Shaping a nanobody against a Spirosoma YCII-related protein

The surface this nanobody covers, on a YCII-related domain-containing protein from Spirosoma, runs from a helical stretch across to a neighboring strand and mixes hydrophobic side chains with charged ones. Every structure and every effect on binding here is a computational prediction, not a measurement.

Target sequence: MKYVIHAYDHPASLDRRMAVRPAHLDYVRQLKANGQFILGGALLDPDGQMIGSMLMLELESDEQLRQYLLTDPYIVERVWDRIDVKPFRQADV

Starting nanobody: QVQLVESGGGLVQAGGSLRLSCTASGRIFDTSDMAWFRQAPGKEREFLATVFIRSGNTYYMDSVKGRFTISRDKGKNTVYLQMDSLKPEDTAVYYCTAALYGDIVRLYWGQGTQVTVSS

Predicted structure:
């Protein structure tokens, strides 16, 4: 199952995001190595500042999704304030 | 109102055992995946184990698998972490966490309990 994650940072959290980012990217590289990362990156405001993240993951179960939500450094270190997760079906085009 | 109360931390010799407890409000306990994390001095907070509310299945990180056991007592709204074969590297503040999955994902944290493993 594919999942789309839209996450938005706490107000005034850019310094914390930048401090945690190396751990977050290492974690994402592990997801990619396991075939679980499709794409993702930072959401930007109009001035190009990072304000959140978008990720698309391929996971085998709801339990794997819940494991991810317990382990991503941006979640554990409270960089992300609001985390919206939706199952996703890619259009056949 | 979300309240998570940890207990059972303390000083123990290497090779020893300790059981941590975390009591949650009944509403939170009945609707959440319960989990344990730890944070050693100078290190990032680390996920250890969870019990999934819907299935009752458990999941462990490799660093603690086979030594730590998470369990639930529905009658007491309590989750436990049984820690066996403790090592000095297990010294940390241990946190109980409740994870709720609604429209927005929410994690609630306890205040933490200190575990110190002496050599």
């Amino acid at each position: 199952m594919k999942y789309v994650i839209h996450a938005y940072d706490h107000p005034a959290s850019l310094d914390r995001r930048m401090a945690v980012r190396p751990a977050h990217l290492d974690y994402v590289r592990q997801l990619k190595a396991n075939g679980q990362f499709i794409l993702g990156g930072a959401l930007l405001d109009p001035d190009g500042q990072m304000i959140g993240s978008m990720l698309m993951l391929e996971l085998e179960s709801d339990e794997q999704l819940r494991q991810y939500l317990l382990t991503d450094p941006y979640i554990v270190e409270r960089v992300w304030d609001r985390i919206d997760v939706k199952p996703f079906r890619q259009a056949d085009v | 109102q979300v309240q998570l109360v940890e207990s059972g931390g303390g000083l123990v010799q290497a090779g020893g055992s300790l059981r941590l407890s975390c009591t949650a409000s009944g509403r939170i306990f009945d609707t959440s995946d319960m989990a344990w994390f730890r944070q050693a001095p100078g290190k990032e907070r680390e996920f250890l184990a969870t019990v999934f509310i819907r299935s009752g299945n458990t999941y462990y990180m490799d660093s603690v698998k086979g030594r730590f056991t998470i369990s639930r007592d529905k009658g007491k709204n309590t989750v436990y972490l049984q820690m066996d074969s403790l090592k000095p590297e297990d010294t940390a503040v241990y946190y109980c966490t409740a994870a709720l999955y609604g429209d927005i994902v929410r994690l609630y944290w306890g205040q933490g309990t200190q575990v110190t493993v002496s050599s």

Numbering is sequential along each chain, not by antibody convention. Residues 62 to 86 below are the target's; all others are the nanobody's unless stated. Each design is made from, and compared with, the best so far, called the current lead.

What happens with aspartate in place of Ile53, which grazes Arg66, and phenylalanine in place of Tyr101, which rests on Arg66 and Leu69? Predicted binding is about unchanged, and the starting nanobody stays. Asp53 finds no steady partner, while Phe101 keeps both contacts, suggesting that the tyrosine hydroxyl matters little.

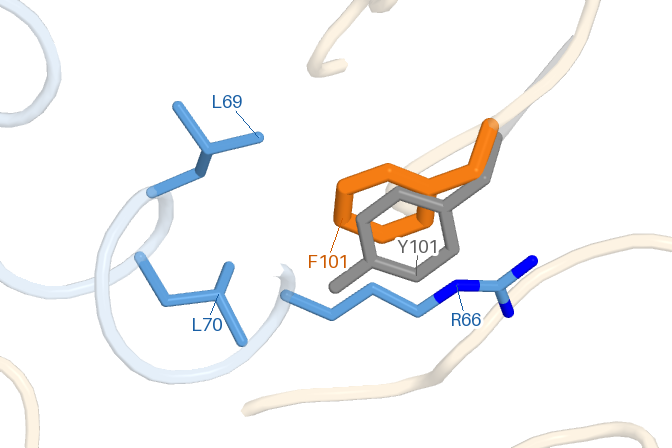
Phenylalanine (orange) in place of Tyr101 (gray), with target Arg66, Leu69 and Leu70 (blue). Throughout, dashed lines are the polar contacts of just the one model drawn; the text follows the consensus of the predictions, so the two can differ.

What about threonine in place of Arg54, near Arg66, and arginine in place of Tyr59, against Gln67, both in CDR2? This is a better predicted binder and becomes the current lead. Thr54 only brushes Arg66, and Arg59 hydrogen-bonds to Gln67. Removing repulsion between two positive charges plausibly helps, though neither mutation is tested alone.

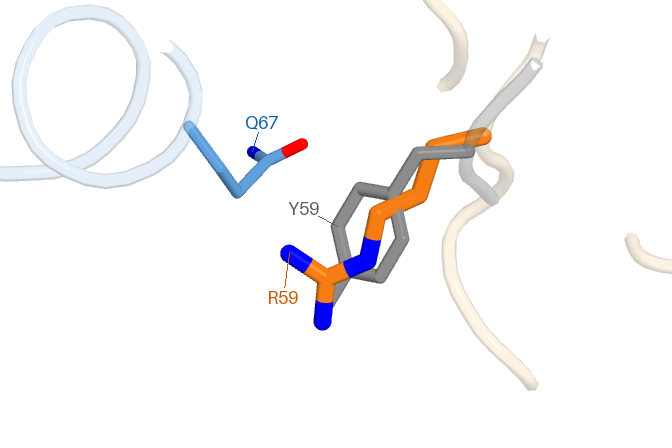
Arginine in place of Tyr59, with target Gln67.

Asp33 in CDR1 forms a salt bridge with Arg66, and Leu107 in CDR3 touches Ile75. How do asparagine in place of Asp33 and valine in place of Leu107 fare? The design scores far below the current lead and cannot be placed reliably on the target. Neutralizing the bridge and shortening a hydrophobic side chain could both contribute.

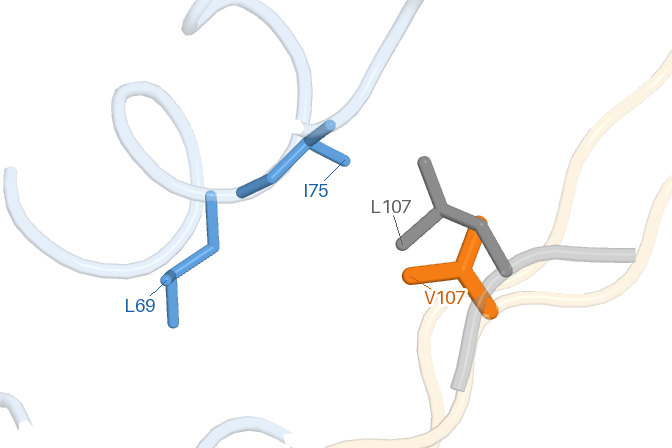
Valine in place of Leu107, with target Leu69 and Ile75.

Ala35 and Thr50 both lie against Leu70. What follows from tryptophan in place of Ala35 and serine in place of Thr50? The pair is predicted to destabilize the complex severely, leaving no trustworthy arrangement. Tryptophan may be too bulky here, and serine lacks threonine's methyl group for packing.

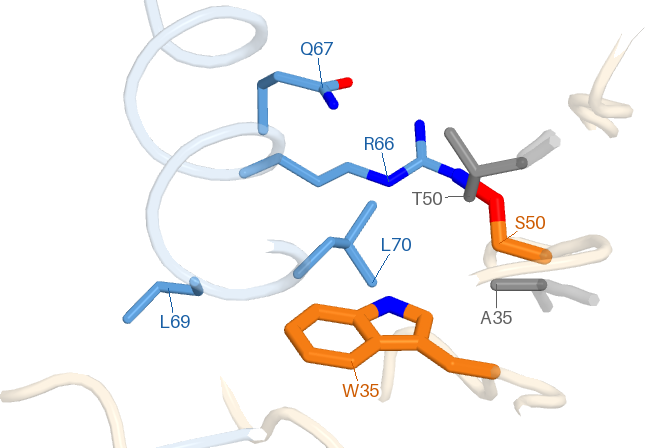
Tryptophan in place of Ala35 and serine in place of Thr50, with target Arg66, Gln67, Leu69 and Leu70.

And glutamate in place of Asp103, which skims Asp84 and Lys86, with tyrosine in place of Leu107, on Ile75? This design scores above the current lead and replaces it. Glu103 stays peripheral, but Tyr107 meets Leu69, Ile75 and Ile83 and hydrogen-bonds to the Leu69 backbone. That broader coverage probably outweighs the packing Val105 loses on Leu69 and Ile83.

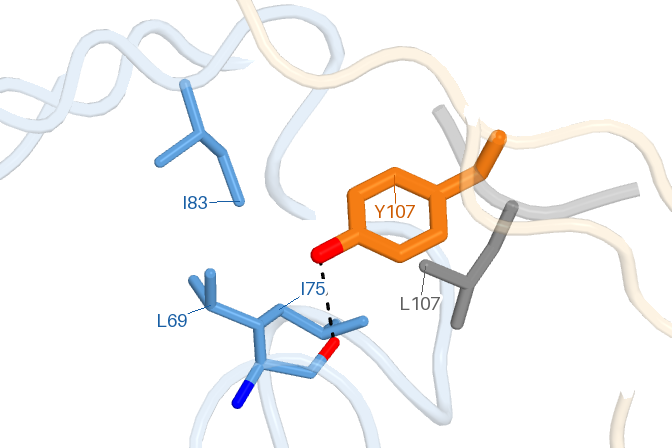
Tyrosine in place of Leu107, with target Leu69, Ile75 and Ile83.

Thr54 grazes Asp62 and Arg66, while Val105 shares a backbone hydrogen bond with Ile83. What do serine in place of Thr54 and lysine in place of Val105 give? They give a far poorer predicted binder, with no dependable placement. Lysine probably brings an unwelcome charge into hydrophobic surroundings.

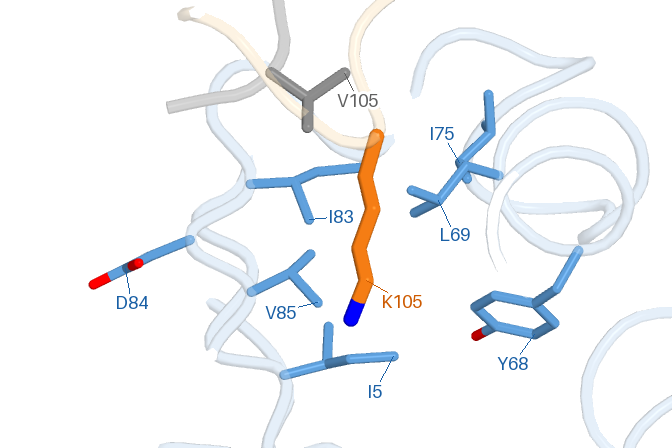
Lysine in place of Val105, overlaid on the earlier pose, with target Leu69, Ile75, Ile83 and Val85.

What of phenylalanine in place of Ala99, just reaching Leu70, and glutamine in place of Ile104, lying on Arg82 and Asp84? The design scores below the current lead. Phe99 reaches Leu69, Leu70 and Ile75, but Ala35 and Phe47 lose Leu70, and Gln104 only skims the strand. The new ring may displace existing packing while glutamine loosens the strand contact.

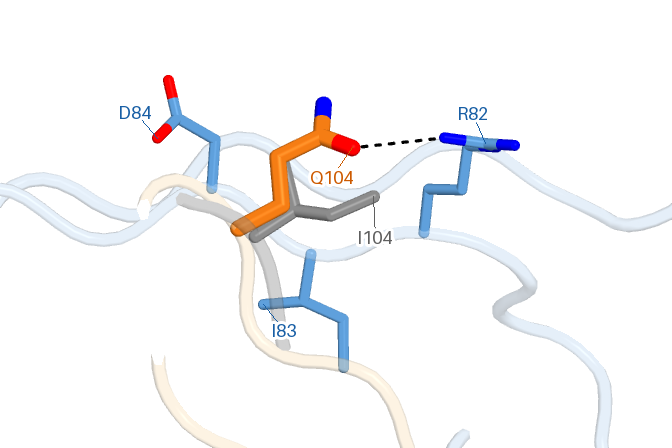
Glutamine in place of Ile104, with target Arg82, Ile83 and Asp84.

How does the complex take glutamine in place of Tyr101, on Arg66 and Leu69, and histidine in place of Val105, backbone-bonded to Ile83? It is predicted to be greatly destabilized, and its geometry becomes uncertain. Both mutations put polar groups near hydrophobic target residues, so either could be responsible.

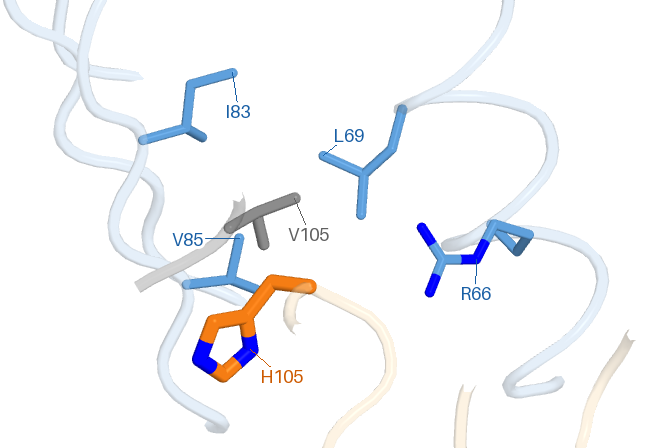
Histidine in place of Val105, with target Arg66, Leu69, Ile83 and Val85.

What about tryptophan in place of Tyr101, on those same partners, and arginine in place of Glu103, at the fringe of Asp84 and Lys86? The result is a better predicted binder, and both mutations carry forward. Trp101 keeps Arg66 and Leu69 and adds Leu65 and Val85. Arg103 still hardly touches the target, making the larger ring the likelier explanation.

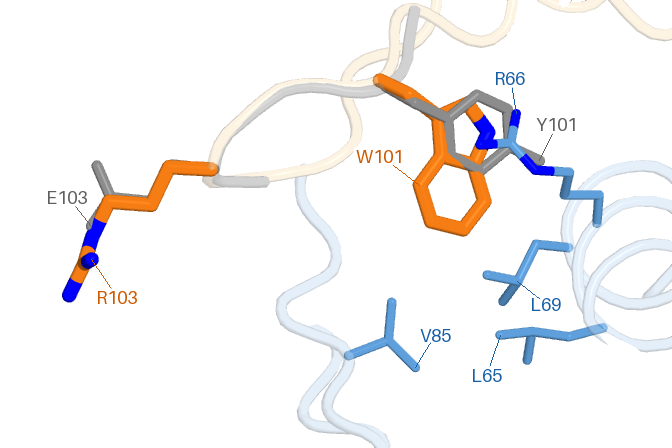
Tryptophan in place of Tyr101 and arginine in place of Glu103, with target Leu65, Arg66, Leu69 and Val85.

Phe52 covers Glu63, Arg66 and Gln67, while Thr54 brushes Arg66. Where do asparagine in place of Phe52 and tryptophan in place of Thr54 leave the design? It scores far below the current lead. Asn52 scarcely reaches Arg66, Trp54 has no steady partner, and Ser55 loses its hydrogen bond to Glu63. The phenyl ring may help seat CDR2 on the helix.

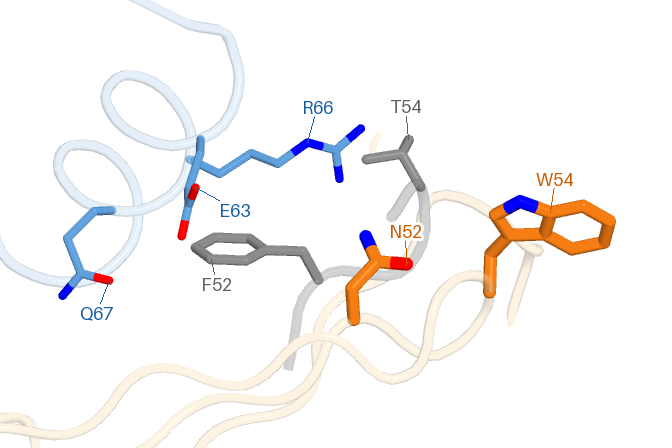
Asparagine in place of Phe52 and tryptophan in place of Thr54, with target Glu63, Arg66 and Gln67.

What comes of tryptophan in place of both Asp33, paired with Arg66, and Ile104, along Arg82, Ile83 and Asp84? This is a much poorer predicted binder. Trp33 touches Leu69 and Leu70, and Trp104 adds the target's Tyr8, but the salt bridge is gone and Ala35 loses Leu70. Extra hydrophobic contact apparently cannot compensate.

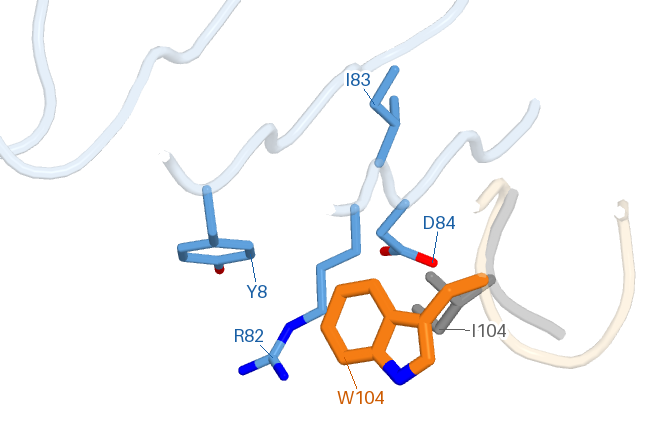
Tryptophan in place of Ile104, with target Tyr8, Arg82, Ile83 and Asp84.

Arg106 lies against the like-charged Arg82, and Tyr107 bonds to Leu69 while covering Ile75 and Ile83. What do valine in place of Arg106 and phenylalanine in place of Tyr107 do? The design scores about level with the current lead and is not kept. Val106 grazes Asp81, while Phe107 loses the hydrogen bond but keeps the packing and adds Leu70. Small gains and losses may cancel.

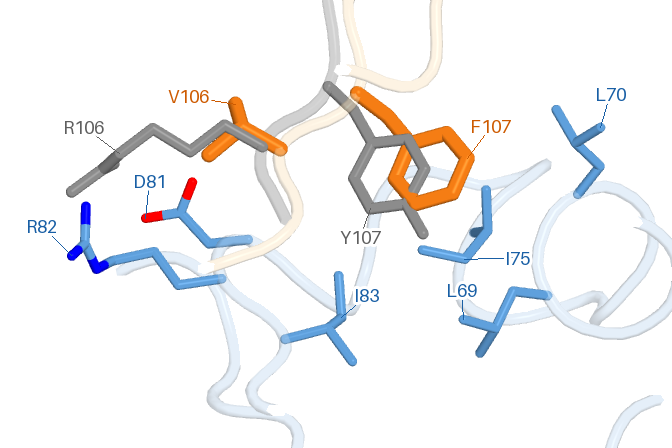
Valine in place of Arg106 and phenylalanine in place of Tyr107, with target Leu69, Ile75, Arg82 and Ile83.

How about tyrosine in place of Phe52, over Glu63, Arg66 and Gln67, and aspartate in place of Tyr107, among Leu69, Ile75 and Ile83? Together they are predicted to destabilize the complex sharply, and no credible placement emerges. A charge in that hydrophobic patch seems the likelier cause, though the hydroxyl at 52 could also interfere.

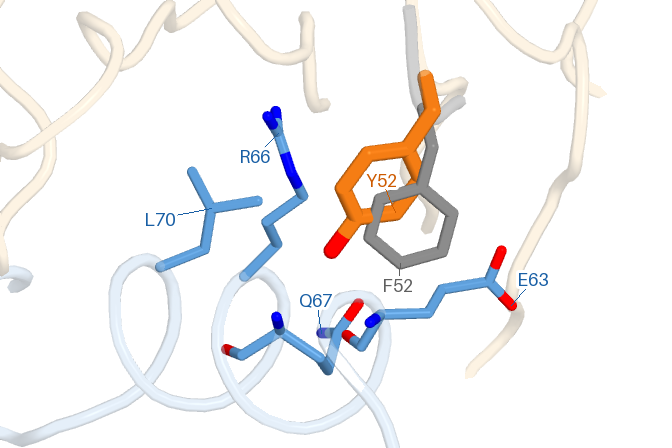
Tyrosine in place of Phe52, overlaid on the earlier pose, with target Glu63, Arg66, Gln67 and Leu70.

Arg59 now forms a salt bridge with Glu63 and touches Gln67, while Ile104 spans Arg82 to Asp84. What happens with tyrosine in place of Arg59 and leucine in place of Ile104? They are predicted to stabilize the complex, and this design becomes the current lead. The restored Tyr59 rests on Gln67 and hydrogen-bonds to it, and Leu104 keeps isoleucine's partners. The contacts do not clearly explain the gain.

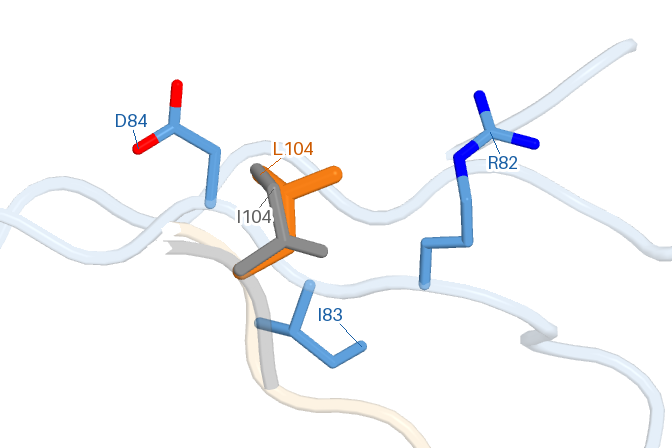
Leucine in place of Ile104, with target Arg82, Ile83 and Asp84.

What of glutamate in place of Trp101, which spans Leu65, Arg66, Leu69 and Val85, and serine in place of Val105, against Ile83? The design scores far below the current lead, without a reliable structure. Stripping hydrophobic surface from both CDR3 positions is the probable reason.

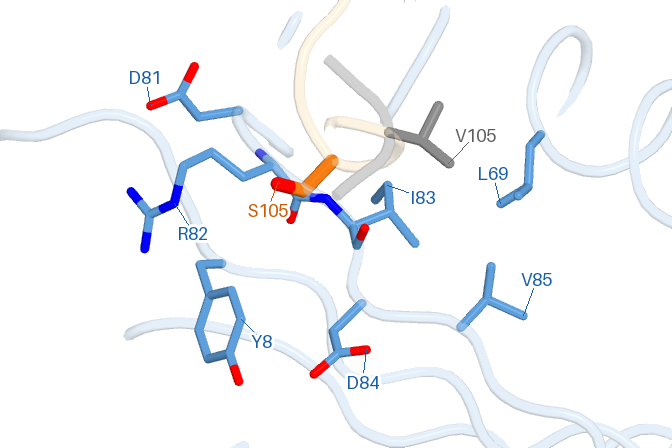
Serine in place of Val105, overlaid on the earlier pose, with target Tyr8, Leu69 and Asp81 to Val85.

And asparagine in place of Asp33, bridged to Arg66, with histidine in place of Phe52, on Glu63 and Arg66? A far poorer predicted binder results. Asn33 touches Leu70 instead, and His52 retains only Arg66. Every design lacking Asp33 has fared badly, which points to the salt bridge, although each carries a second mutation.

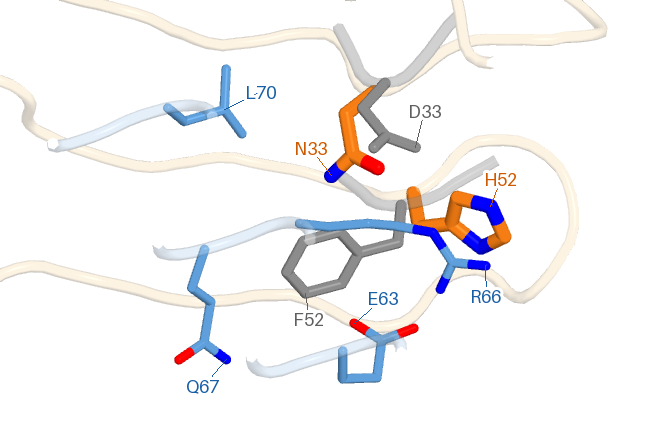
Asparagine in place of Asp33 and histidine in place of Phe52, with target Glu63, Arg66, Gln67 and Leu70.

Asn57 hydrogen-bonds to Glu63, and Tyr107 to the Leu69 backbone. How do lysine in place of Asn57 and phenylalanine in place of Tyr107 compare? They score far below the current lead. Both bonds vanish, and Lys57 hardly reaches Glu63 despite its opposite charge. Phe107 keeps its packing and was tolerated in another pairing, so suspicion falls on the lysine.

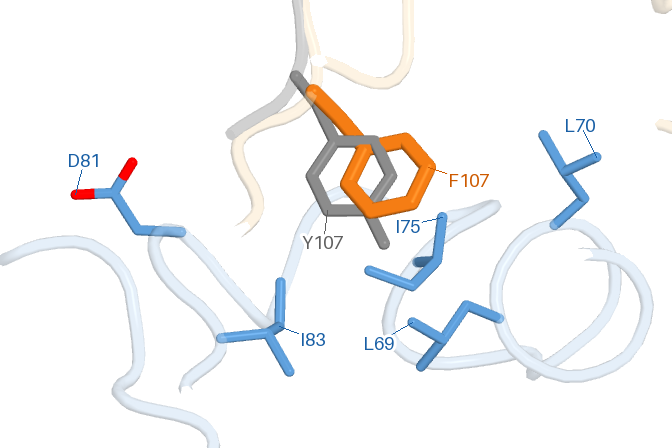
Phenylalanine in place of Tyr107, with target Leu69, Leu70, Ile75 and Ile83.

What follows from arginine in place of Thr54, skimming Asp62 and Arg66, and glycine in place of Leu104, along Arg82 to Asp84? This is a much poorer predicted binder, whose position is uncertain. Arginine probably revives the repulsion with Arg66, while glycine removes the side chain covering the strand.

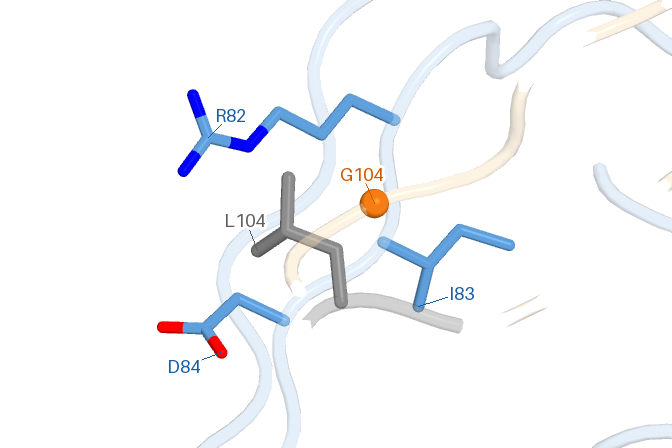
Glycine in place of Leu104, with target Arg82, Ile83 and Asp84.

The best design overall differs from the start by Thr54, Trp101, Arg103, Leu104 and Tyr107. It is a far better predicted binder, with a confidently modelled interface.

Final nanobody: QVQLVESGGGLVQAGGSLRLSCTASGRIFDTSDMAWFRQAPGKEREFLATVFITSGNTYYMDSVKGRFTISRDKGKNTVYLQMDSLKPEDTAVYYCTAALWGRLVRYYWGQGTQVTVSS

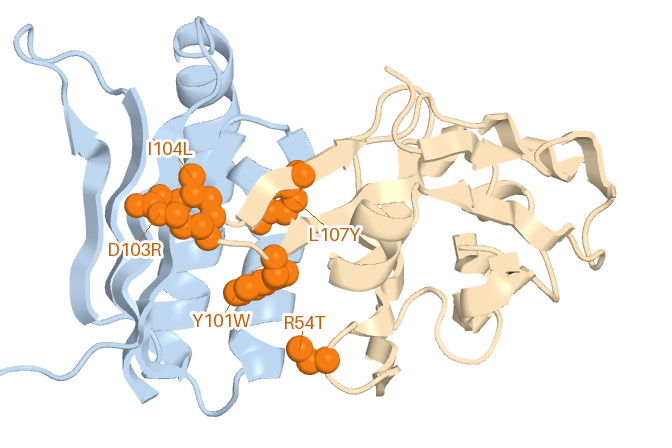
The final complex, with the target pale blue, the nanobody pale orange and side chains changed from the start as orange spheres.

What, then, does this target want? Along the helix, the predictions favor aspartate at 33 to pair with Arg66, phenylalanine at 52, and neutral hydrogen-bonding side chains at 55, 57 and 59 for Glu63 and Gln67. Small Ala35 and Thr50 join the framework's Phe37 and Phe47 around Leu70. In CDR3, they favor large aromatics at 101 and 107 that span helix and strand, leucine at 104, and compact, hydrophobic valine at 105, whose backbone pairs with Ile83.

Because mutations come in pairs, individual roles remain inferences. Still, the predictions argue against positive charge at 54 or 57, added bulk around Leu70, and polar replacements for the hydrophobic contacts of CDR3.